# Mutations in a minibinder designed against a DUF5615 protein

The binder covers a surface formed by a helix, a pair of strands and nearby loops on a DUF5615 domain-containing protein from Streptosporangiales. All structures and changes in binding described here come from computation, not measurement.

Target sequence: MNFLVDENLSPRVAELLTKAGHDAVHVRDLQATRAPDTTIMELAVADSRTIISADTDFGALLAHARATEPSVILVRELMELRPPDLVNVILANLEVLEQHLQTGAIAAFTTGGIRVRALPLR

Starting 87-residue binder: SIEEFREYLRKLLEDLKKNPEKYVEEQKKLVEEAKKDGEEYVPYAHGEPPPLQVLIPALKELLSEEDKKLIEKIREAYREIERRARQ

Predicted structure:
Amino acid sequence: MNFLVDENLSPRVAELLTKAGHDAVHVRDLQATRAPDTTIMELAVADSRTIISADTDFGALLAHARATEPSVILVRELMELRPPDLVNVILANLEVLEQHLQTGAIAAFTTGGIRVRALPLR
Amino acid sequence: SIEEFREYLRKLLEDLKKNPEKYVEEQKKLVEEAKKDGEEYVPYAHGEPPPLQVLIPALKELLSEEDKKLIEKIREAYREIERRARQ
Repeated sequence: MNFLVDENLSPRVAELLTKAGHDAVHVRDLQATRAPDTTIMELAVADSRTIISADTDFGALLAHARATEPSVILVRELMELRPPDLVNVILANLEVLEQHLQTGAIAAFTTGGIRVRALPLR
Repeated sequence: SIEEFREYLRKLLEDLKKNPEKYVEEQKKLVEEAKKDGEEYVPYAHGEPPPLQVLIPALKELLSEEDKKLIEKIREAYREIERRARQ
């Protein structure tokens, strides 16, 4: 899958996802550090990438725009994990999320499971 | 350590078998809470919470065949819990 790893996550996350056979870049690789979230979303759409971020504000932006993309993986509740451990959790769940992410969704990893909202948000 | 992980797995399987109702009710609550928020609840793959999804691959080279069988029994127990929670 194609990913865009947000600034609030280590570039190591993108590196490990790439090593696992995915196409992942970090926002610094696009020279977009400190870019507003709206710019990050535009970059993700342009390259058909799913955003991985700890920032919950993407939901509000997607709702306001009534957008059908990009899909977003939210990992705020997993931020205590080191990059290899976080990537292992993401990779373990891609199969169960793949159809949702391909059709447009926000998938939030929580302590009790994954919460999924289909895009466009109401 | 690997020994601490093995003890964790044994205790987890014992609890899943002795107290399945606790896990079924917990998952039903999570499904209902997600539904109230307009969301779909998706269990973690194999029913495994993140500590297992972190530790199983991290300790892969140290896992014996007995460890792998124990993990599979835990996955089977979670699948049954998920089935019952869906009714």

At the outset, the binder's strand pairs with target Ile114 and Val116, and its second helix lies near target Gly112 and Arg115. The loop after the strand reaches target Asn93 and Thr110, and the third helix runs along the target from Leu78 to Asn93. Each variant is made from, and compared with, the working design, meaning the best one so far. All mutations are in the binder.

## 1. Pro57→Glu/Ala58→Arg

In terms of predicted binding, Pro57→Glu/Ala58→Arg improves on the starting design. Both positions lie in the third helix. Glu57 rests against target Asn88, as the proline did. Ala58 only grazed that residue, whereas Arg58 forms a salt bridge with target Asp85, although it also approaches the like-charged target Arg82. The bridge and the removal of a helix-straining proline could each contribute. This variant becomes the working design.

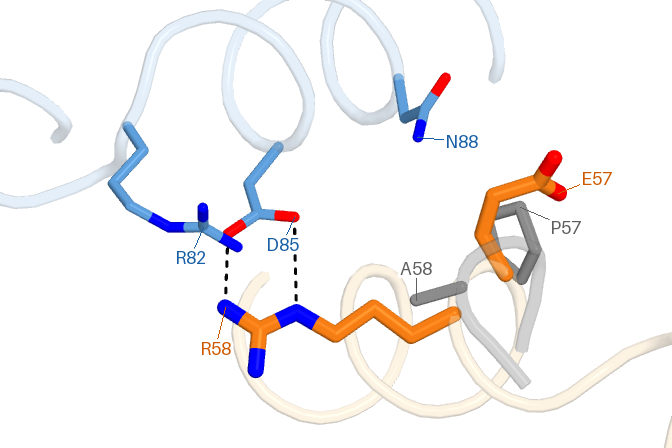
Pro57→Glu/Ala58→Arg with target Arg82, Asp85 and Asn88, showing old side chains in gray, new ones in orange and target residues in blue. Here and below, any dashes link polar atoms that lie close in one sampled model; the discussion ignores those that don't recur across predictions.

## 2. Arg79→Glu

Taken on its own, Arg79→Glu appears to favor binding in the model. Neither residue makes a lasting contact with the target from this position in the fourth helix. Elsewhere, binder Tyr44 regains contact with target Asn93 while a few other contacts lapse. The interface offers no clear explanation, though the charge reversal may act indirectly. The mutation is carried forward.

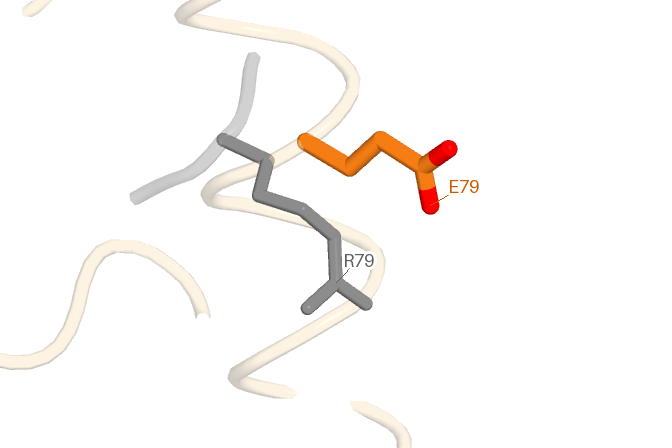
Arg79→Glu, with no target residue near enough to be drawn.

## 3. Val54→Gln

With Val54→Gln, the binder is predicted to hold the target far more loosely than the working design does. In the third helix, valine packs against target Leu81 and Asp85, while glutamine retains only Asp85. The longer, polar side chain probably gives up a nonpolar contact and gains nothing in return. Val54 stays.

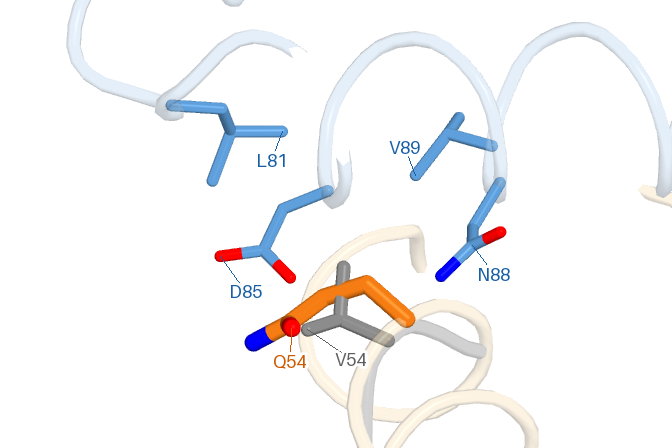
Val54→Gln with target Leu81, Asp85, Asn88 and Val89.

## 4. Asp37→Leu/Glu39→Gln

For predicted binding, Asp37→Leu/Glu39→Gln is neither a gain nor a loss. Asp37, in the second helix, and Glu39, in the following loop, both give up salt bridges to target Arg115. Leu37 only brushes the target, but Gln39 hydrogen-bonds to Arg115 and still lies against target Arg117. Binder Glu33 picks up a salt bridge to Arg115, which may compensate. The pair is not adopted.

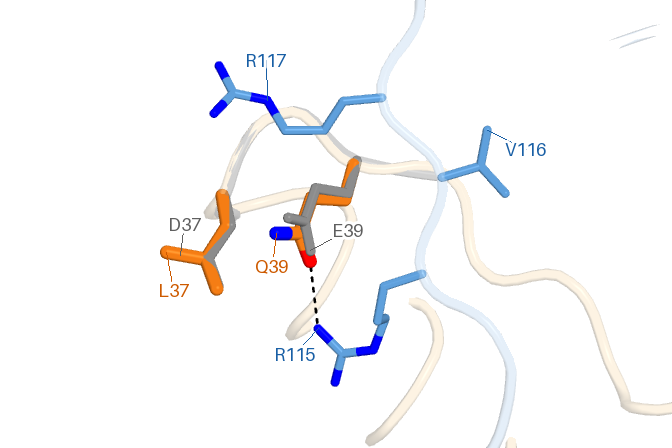
Asp37→Leu/Glu39→Gln with target Arg115, Val116 and Arg117.

## 5. Val54→Asn/Glu57→Tyr

Taken together, Val54→Asn/Glu57→Tyr appears binding-neutral in the model. Asn54 loses target Leu81, as glutamine did, but hydrogen-bonds to target Asn88 and the backbone of Asp85. Tyr57 takes over the contact with Asn88, and binder Pro50 loses target Leu78. The new hydrogen bonds may offset the lost packing, although the tyrosine could also be helping. The working design is unchanged.

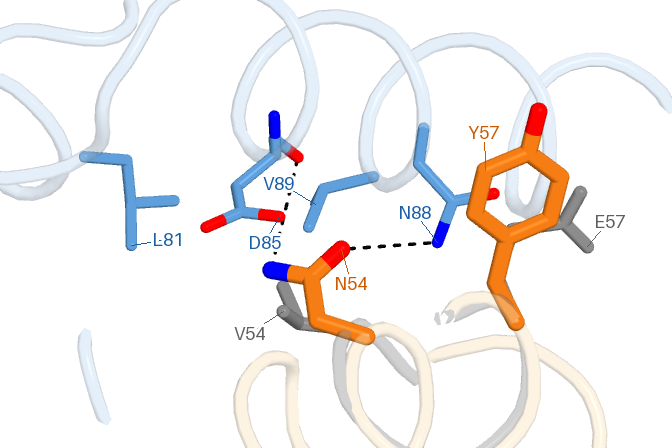
Val54→Asn/Glu57→Tyr with target Leu81, Asp85, Asn88 and Val89.

## 6. Arg58→Gln

The Arg58→Gln variant is expected to bind about as tightly as the working design. A hydrogen bond to target Asp85 replaces the salt bridge, suggesting that a neutral polar partner serves this aspartate as well as a charged one. Arg58 is retained.

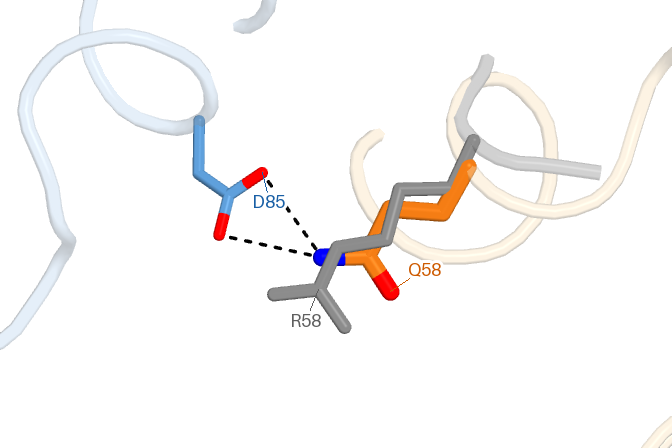
Arg58→Gln with target Asp85.

## 7. Tyr41→Phe

In terms of computed binding, Tyr41→Phe leaves matters about where they were. This strand residue loses its hydrogen bond to the backbone of target Gly112, while the ring still covers Gly112 and Gly113. The tyrosine hydroxyl therefore seems dispensable. With no gain, the mutation is set aside.

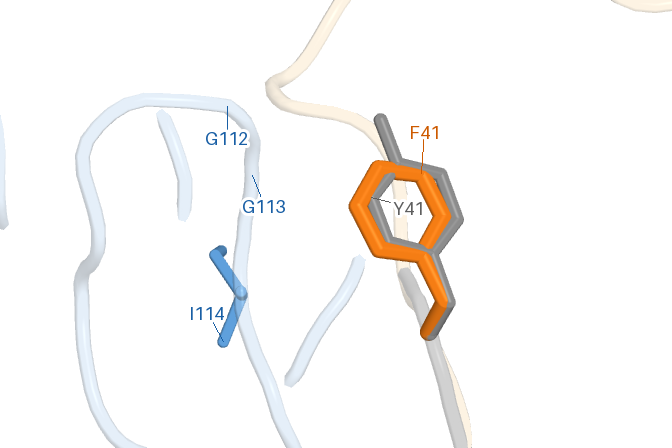
Tyr41→Phe with target Gly112, Gly113 and Ile114.

## 8. Glu40→Gln/Tyr44→Leu

As a pair, Glu40→Gln/Tyr44→Leu is predicted to disfavor binding strongly. Gln40 preserves the strand's backbone hydrogen bond to target Val116. In the adjoining loop, Leu44 still meets target Phe109, Gly113 and Ile114, but lacks the tyrosine's contact with Asn93 and its hydrogen bond to the Thr110 backbone. Those losses make position 44 the likelier cause, though it is not tested alone. Both mutations are discarded.

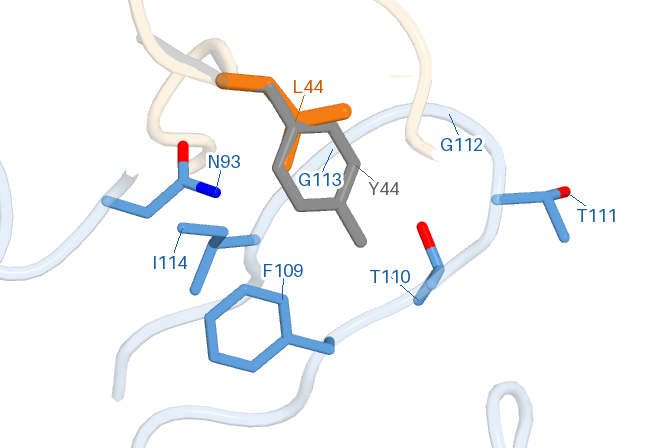
Tyr44→Leu with target Asn93 and the segment from Phe109 to Ile114.

## 9. Glu57→Pro

Restoring the original proline with Glu57→Pro gives a looser predicted binder than the working design. Either residue touches target Asn88, but binder Pro50 loses target Val89 and binder Gln53 gains target Ala92. Proline lacks a backbone amide hydrogen and may distort the third helix. This suggests that its removal contributed to the gain in variant 1. Glu57 stays.

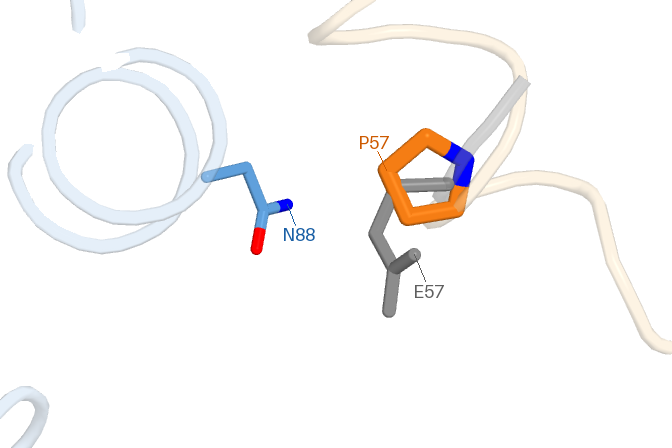
Glu57→Pro with target Asn88.

## 10. Glu40→Gln/Gln53→Leu

In predicted binding, Glu40→Gln/Gln53→Leu is level with the working design. Position 40 again keeps its backbone bond to target Val116. In the third helix, Leu53 trades a hydrogen bond to target Asn93 for nonpolar contact with target Val89 and Ala92, apparently an even exchange. The tolerance of Gln40 here points further toward Tyr44→Leu as the liability in variant 8. Neither mutation is kept.

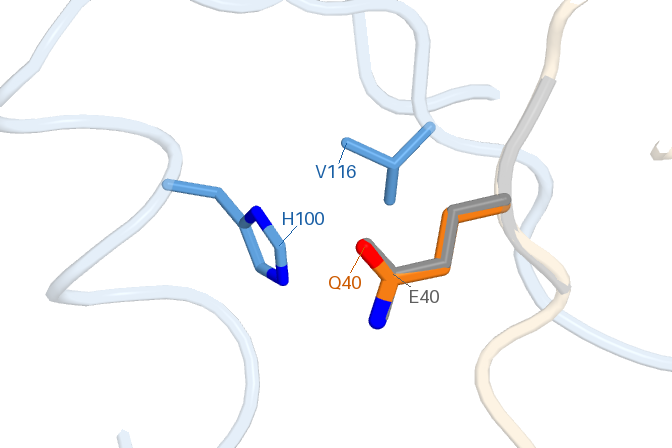
Glu40→Gln with target His100 and Val116.

## 11. Tyr44→Trp/Ala45→Ile

In combination, Tyr44→Trp/Ala45→Ile appears to disfavor binding in the model. Trp44 packs against the same target residues as tyrosine but makes no hydrogen bond to the Thr110 backbone. Ile45 keeps the loop's backbone bond to target Asn93 and adds packing against Ala92 and Asn93. The missing bond or the extra bulk could be responsible. The working design stands.

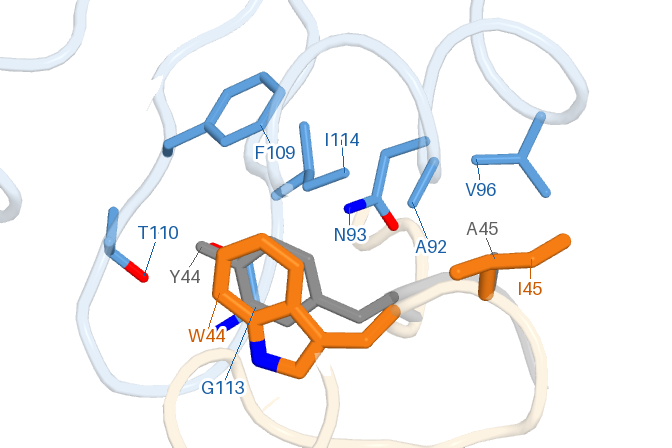
Tyr44→Trp/Ala45→Ile with target Ala92, Asn93, Val96, Phe109, Thr110, Gly113 and Ile114.

## 12. Glu33→Arg

The binder carrying Glu33→Arg is predicted to be as tight as the working design. Glu33, in the second helix, has only a glancing contact with target Arg115, and arginine places a like charge nearby. The position is probably peripheral enough for the flexible side chain to escape much repulsion. Glu33 remains.

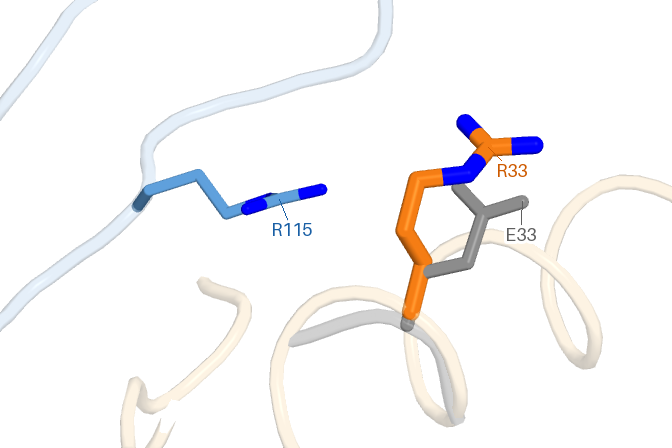
Glu33→Arg with target Arg115.

## 13. Tyr41→Leu

In terms of predicted binding, Tyr41→Leu is an improvement over the working design. Leucine gives up the hydrogen bond to target Gly112, still packs against Gly112 and Gly113, and adds target Arg115. Binder Gln27 and Tyr44 now hydrogen-bond to the Gly112 backbone, and binder Val42 reaches target His100. In exchange, binder Leu30 loses Gly112, and Tyr44 loses target Asn93 and Phe109.

Because phenylalanine made no difference here, the gain probably comes from replacing the ring with a smaller, branched side chain that lets its neighbors settle around the target's glycine turn. This variant becomes the working design.

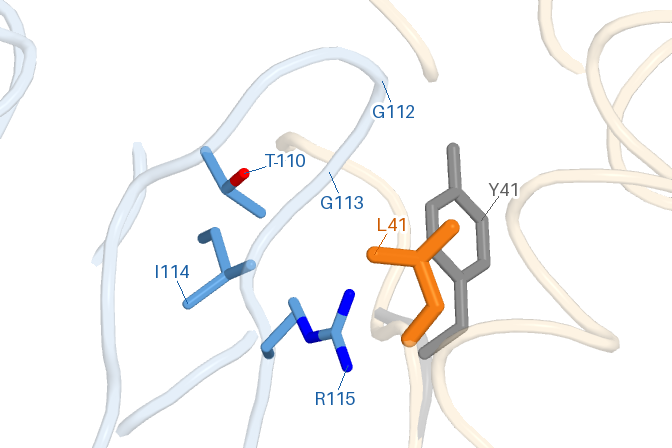
Tyr41→Leu with target Thr110, Gly112, Gly113, Ile114 and Arg115.

## 14. Glu33→Met

Taken on its own, Glu33→Met has no evident effect on predicted binding. Methionine, like glutamate, merely skims target Arg115. Acidic, basic and nonpolar residues thus fare alike, consistent with a position at the rim of the interface. The mutation is not carried forward.

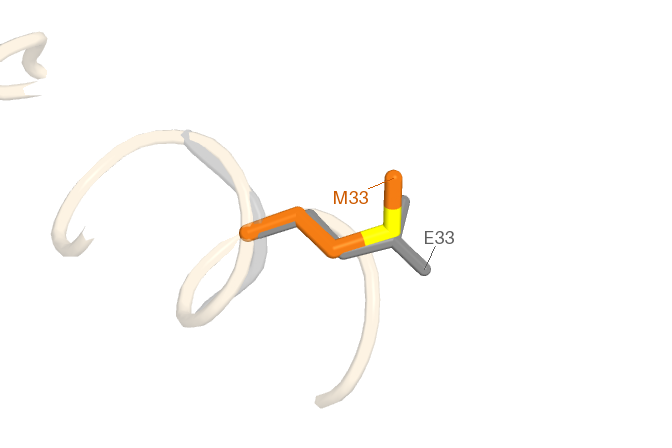
Glu33→Met, with no target residue within drawing range.

## 15. Gln27→Phe/Arg75→Asp

With Gln27→Phe/Arg75→Asp, the modelled binder is much looser than the working design. In the second helix, Phe27 cannot replace the glutamine's hydrogen bond to the target Gly112 backbone and makes no persistent contact. Binder Leu41 also loses target Gly112 and Arg115, and binder Val42 loses target His100. Disruption around the turn is a plausible cause. Position 75, in the fourth helix, has no stable target contact before or after, but could act indirectly. The pair is dropped.

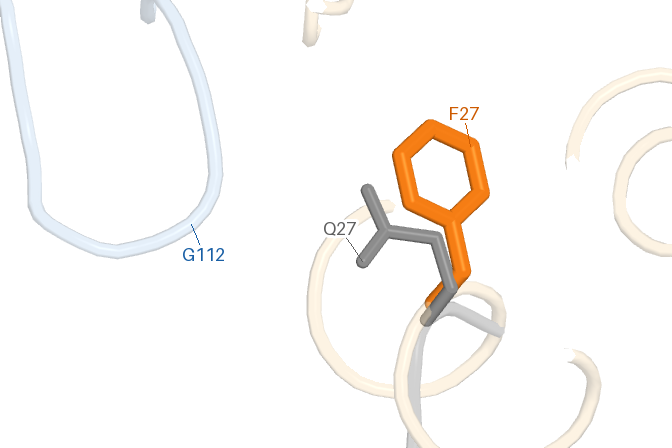
Gln27→Phe with target Gly112.

## 16. Glu39→Leu/Glu82→Leu

For predicted binding, Glu39→Leu/Glu82→Leu is a step backward. Leu39 lies along target Arg115, Val116 and Arg117 but cannot form the salt bridge to Arg115. In the fourth helix, binder position 82 loses its faint contact with target Gly112. Binder Ala34 and Leu41 also lose Arg115. Removing a polar partner from that arginine may be costly, though the two mutations are not separated. Both glutamates stay.

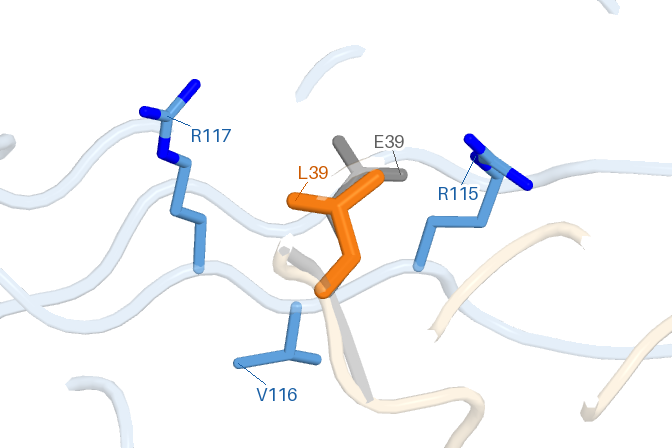
Glu39→Leu with target Arg115, Val116 and Arg117.

## 17. Val42→Phe/Tyr44→Gln

Taken together, Val42→Phe/Tyr44→Gln is predicted to disfavor binding severely. Phe42 keeps the valine's contacts with target Val96, His100 and Val116, and its backbone bond to Ile114. Gln44 still hydrogen-bonds to the target Thr110 backbone, but loses the bonds to Gly112 and Gly113 and the packing against Gly112 and Ile114. Tyrosine's ring and hydroxyl may be needed together, although crowding by Phe42 cannot be excluded. Neither mutation is adopted.

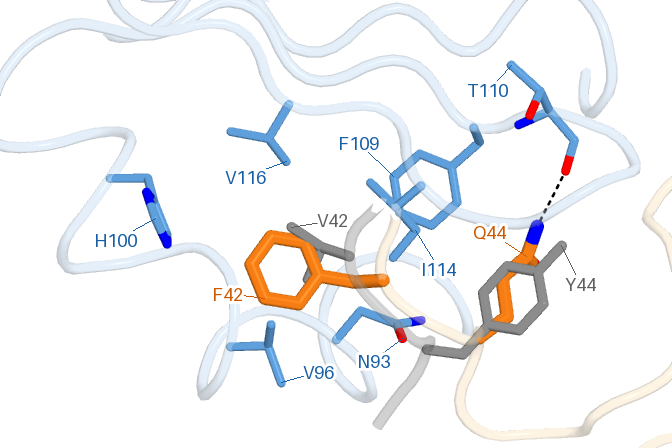
Val42→Phe/Tyr44→Gln with target Asn93, Val96, His100, Phe109, Thr110, Ile114 and Val116.

## The final design and the target's preferences

The best design overall is variant 13, which carries Tyr41→Leu/Pro57→Glu/Ala58→Arg/Arg79→Glu. It is predicted to bind far better than the starting design, with a confidently modelled interface.

Final sequence: SIEEFREYLRKLLEDLKKNPEKYVEEQKKLVEEAKKDGEELVPYAHGEPPPLQVLIERLKELLSEEDKKLIEKIREAYEEIERRARQ

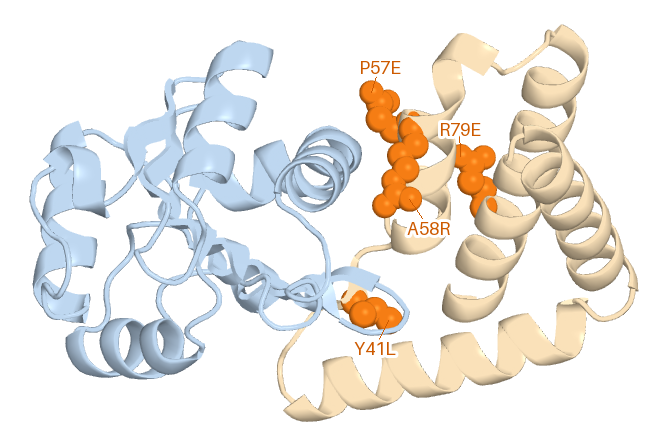
The final complex, with the target in pale blue, the binder in pale orange and side chains that differ from the start as orange spheres.

The predictions favor a binder strand whose positions 40 and 42 pair with the backbone of target Val116 and Ile114, with Val42 against target Val96 and His100. At the target's glycine turn, they favor leucine over an aromatic ring at binder position 41, with Gln27 and Tyr44 supplying hydrogen bonds to the backbone. Every variant replacing Tyr44 fares worse, although each includes a second mutation. Target Arg115 appears to prefer polar or acidic company, such as binder Glu39, while binder position 33 is permissive.

Along the target helix, the predictions favor valine at binder position 54, a residue other than proline at 57, and arginine or glutamine at 58 to meet target Asp85. Position 53 appears to accept either glutamine or leucine. Away from the interface, glutamate is preferred to arginine at 79, for reasons that remain unclear. The changes to avoid are glutamine at 54, proline at 57, and combinations that strip hydrogen bonds from the target's Thr110–Gly113 backbone without replacing them.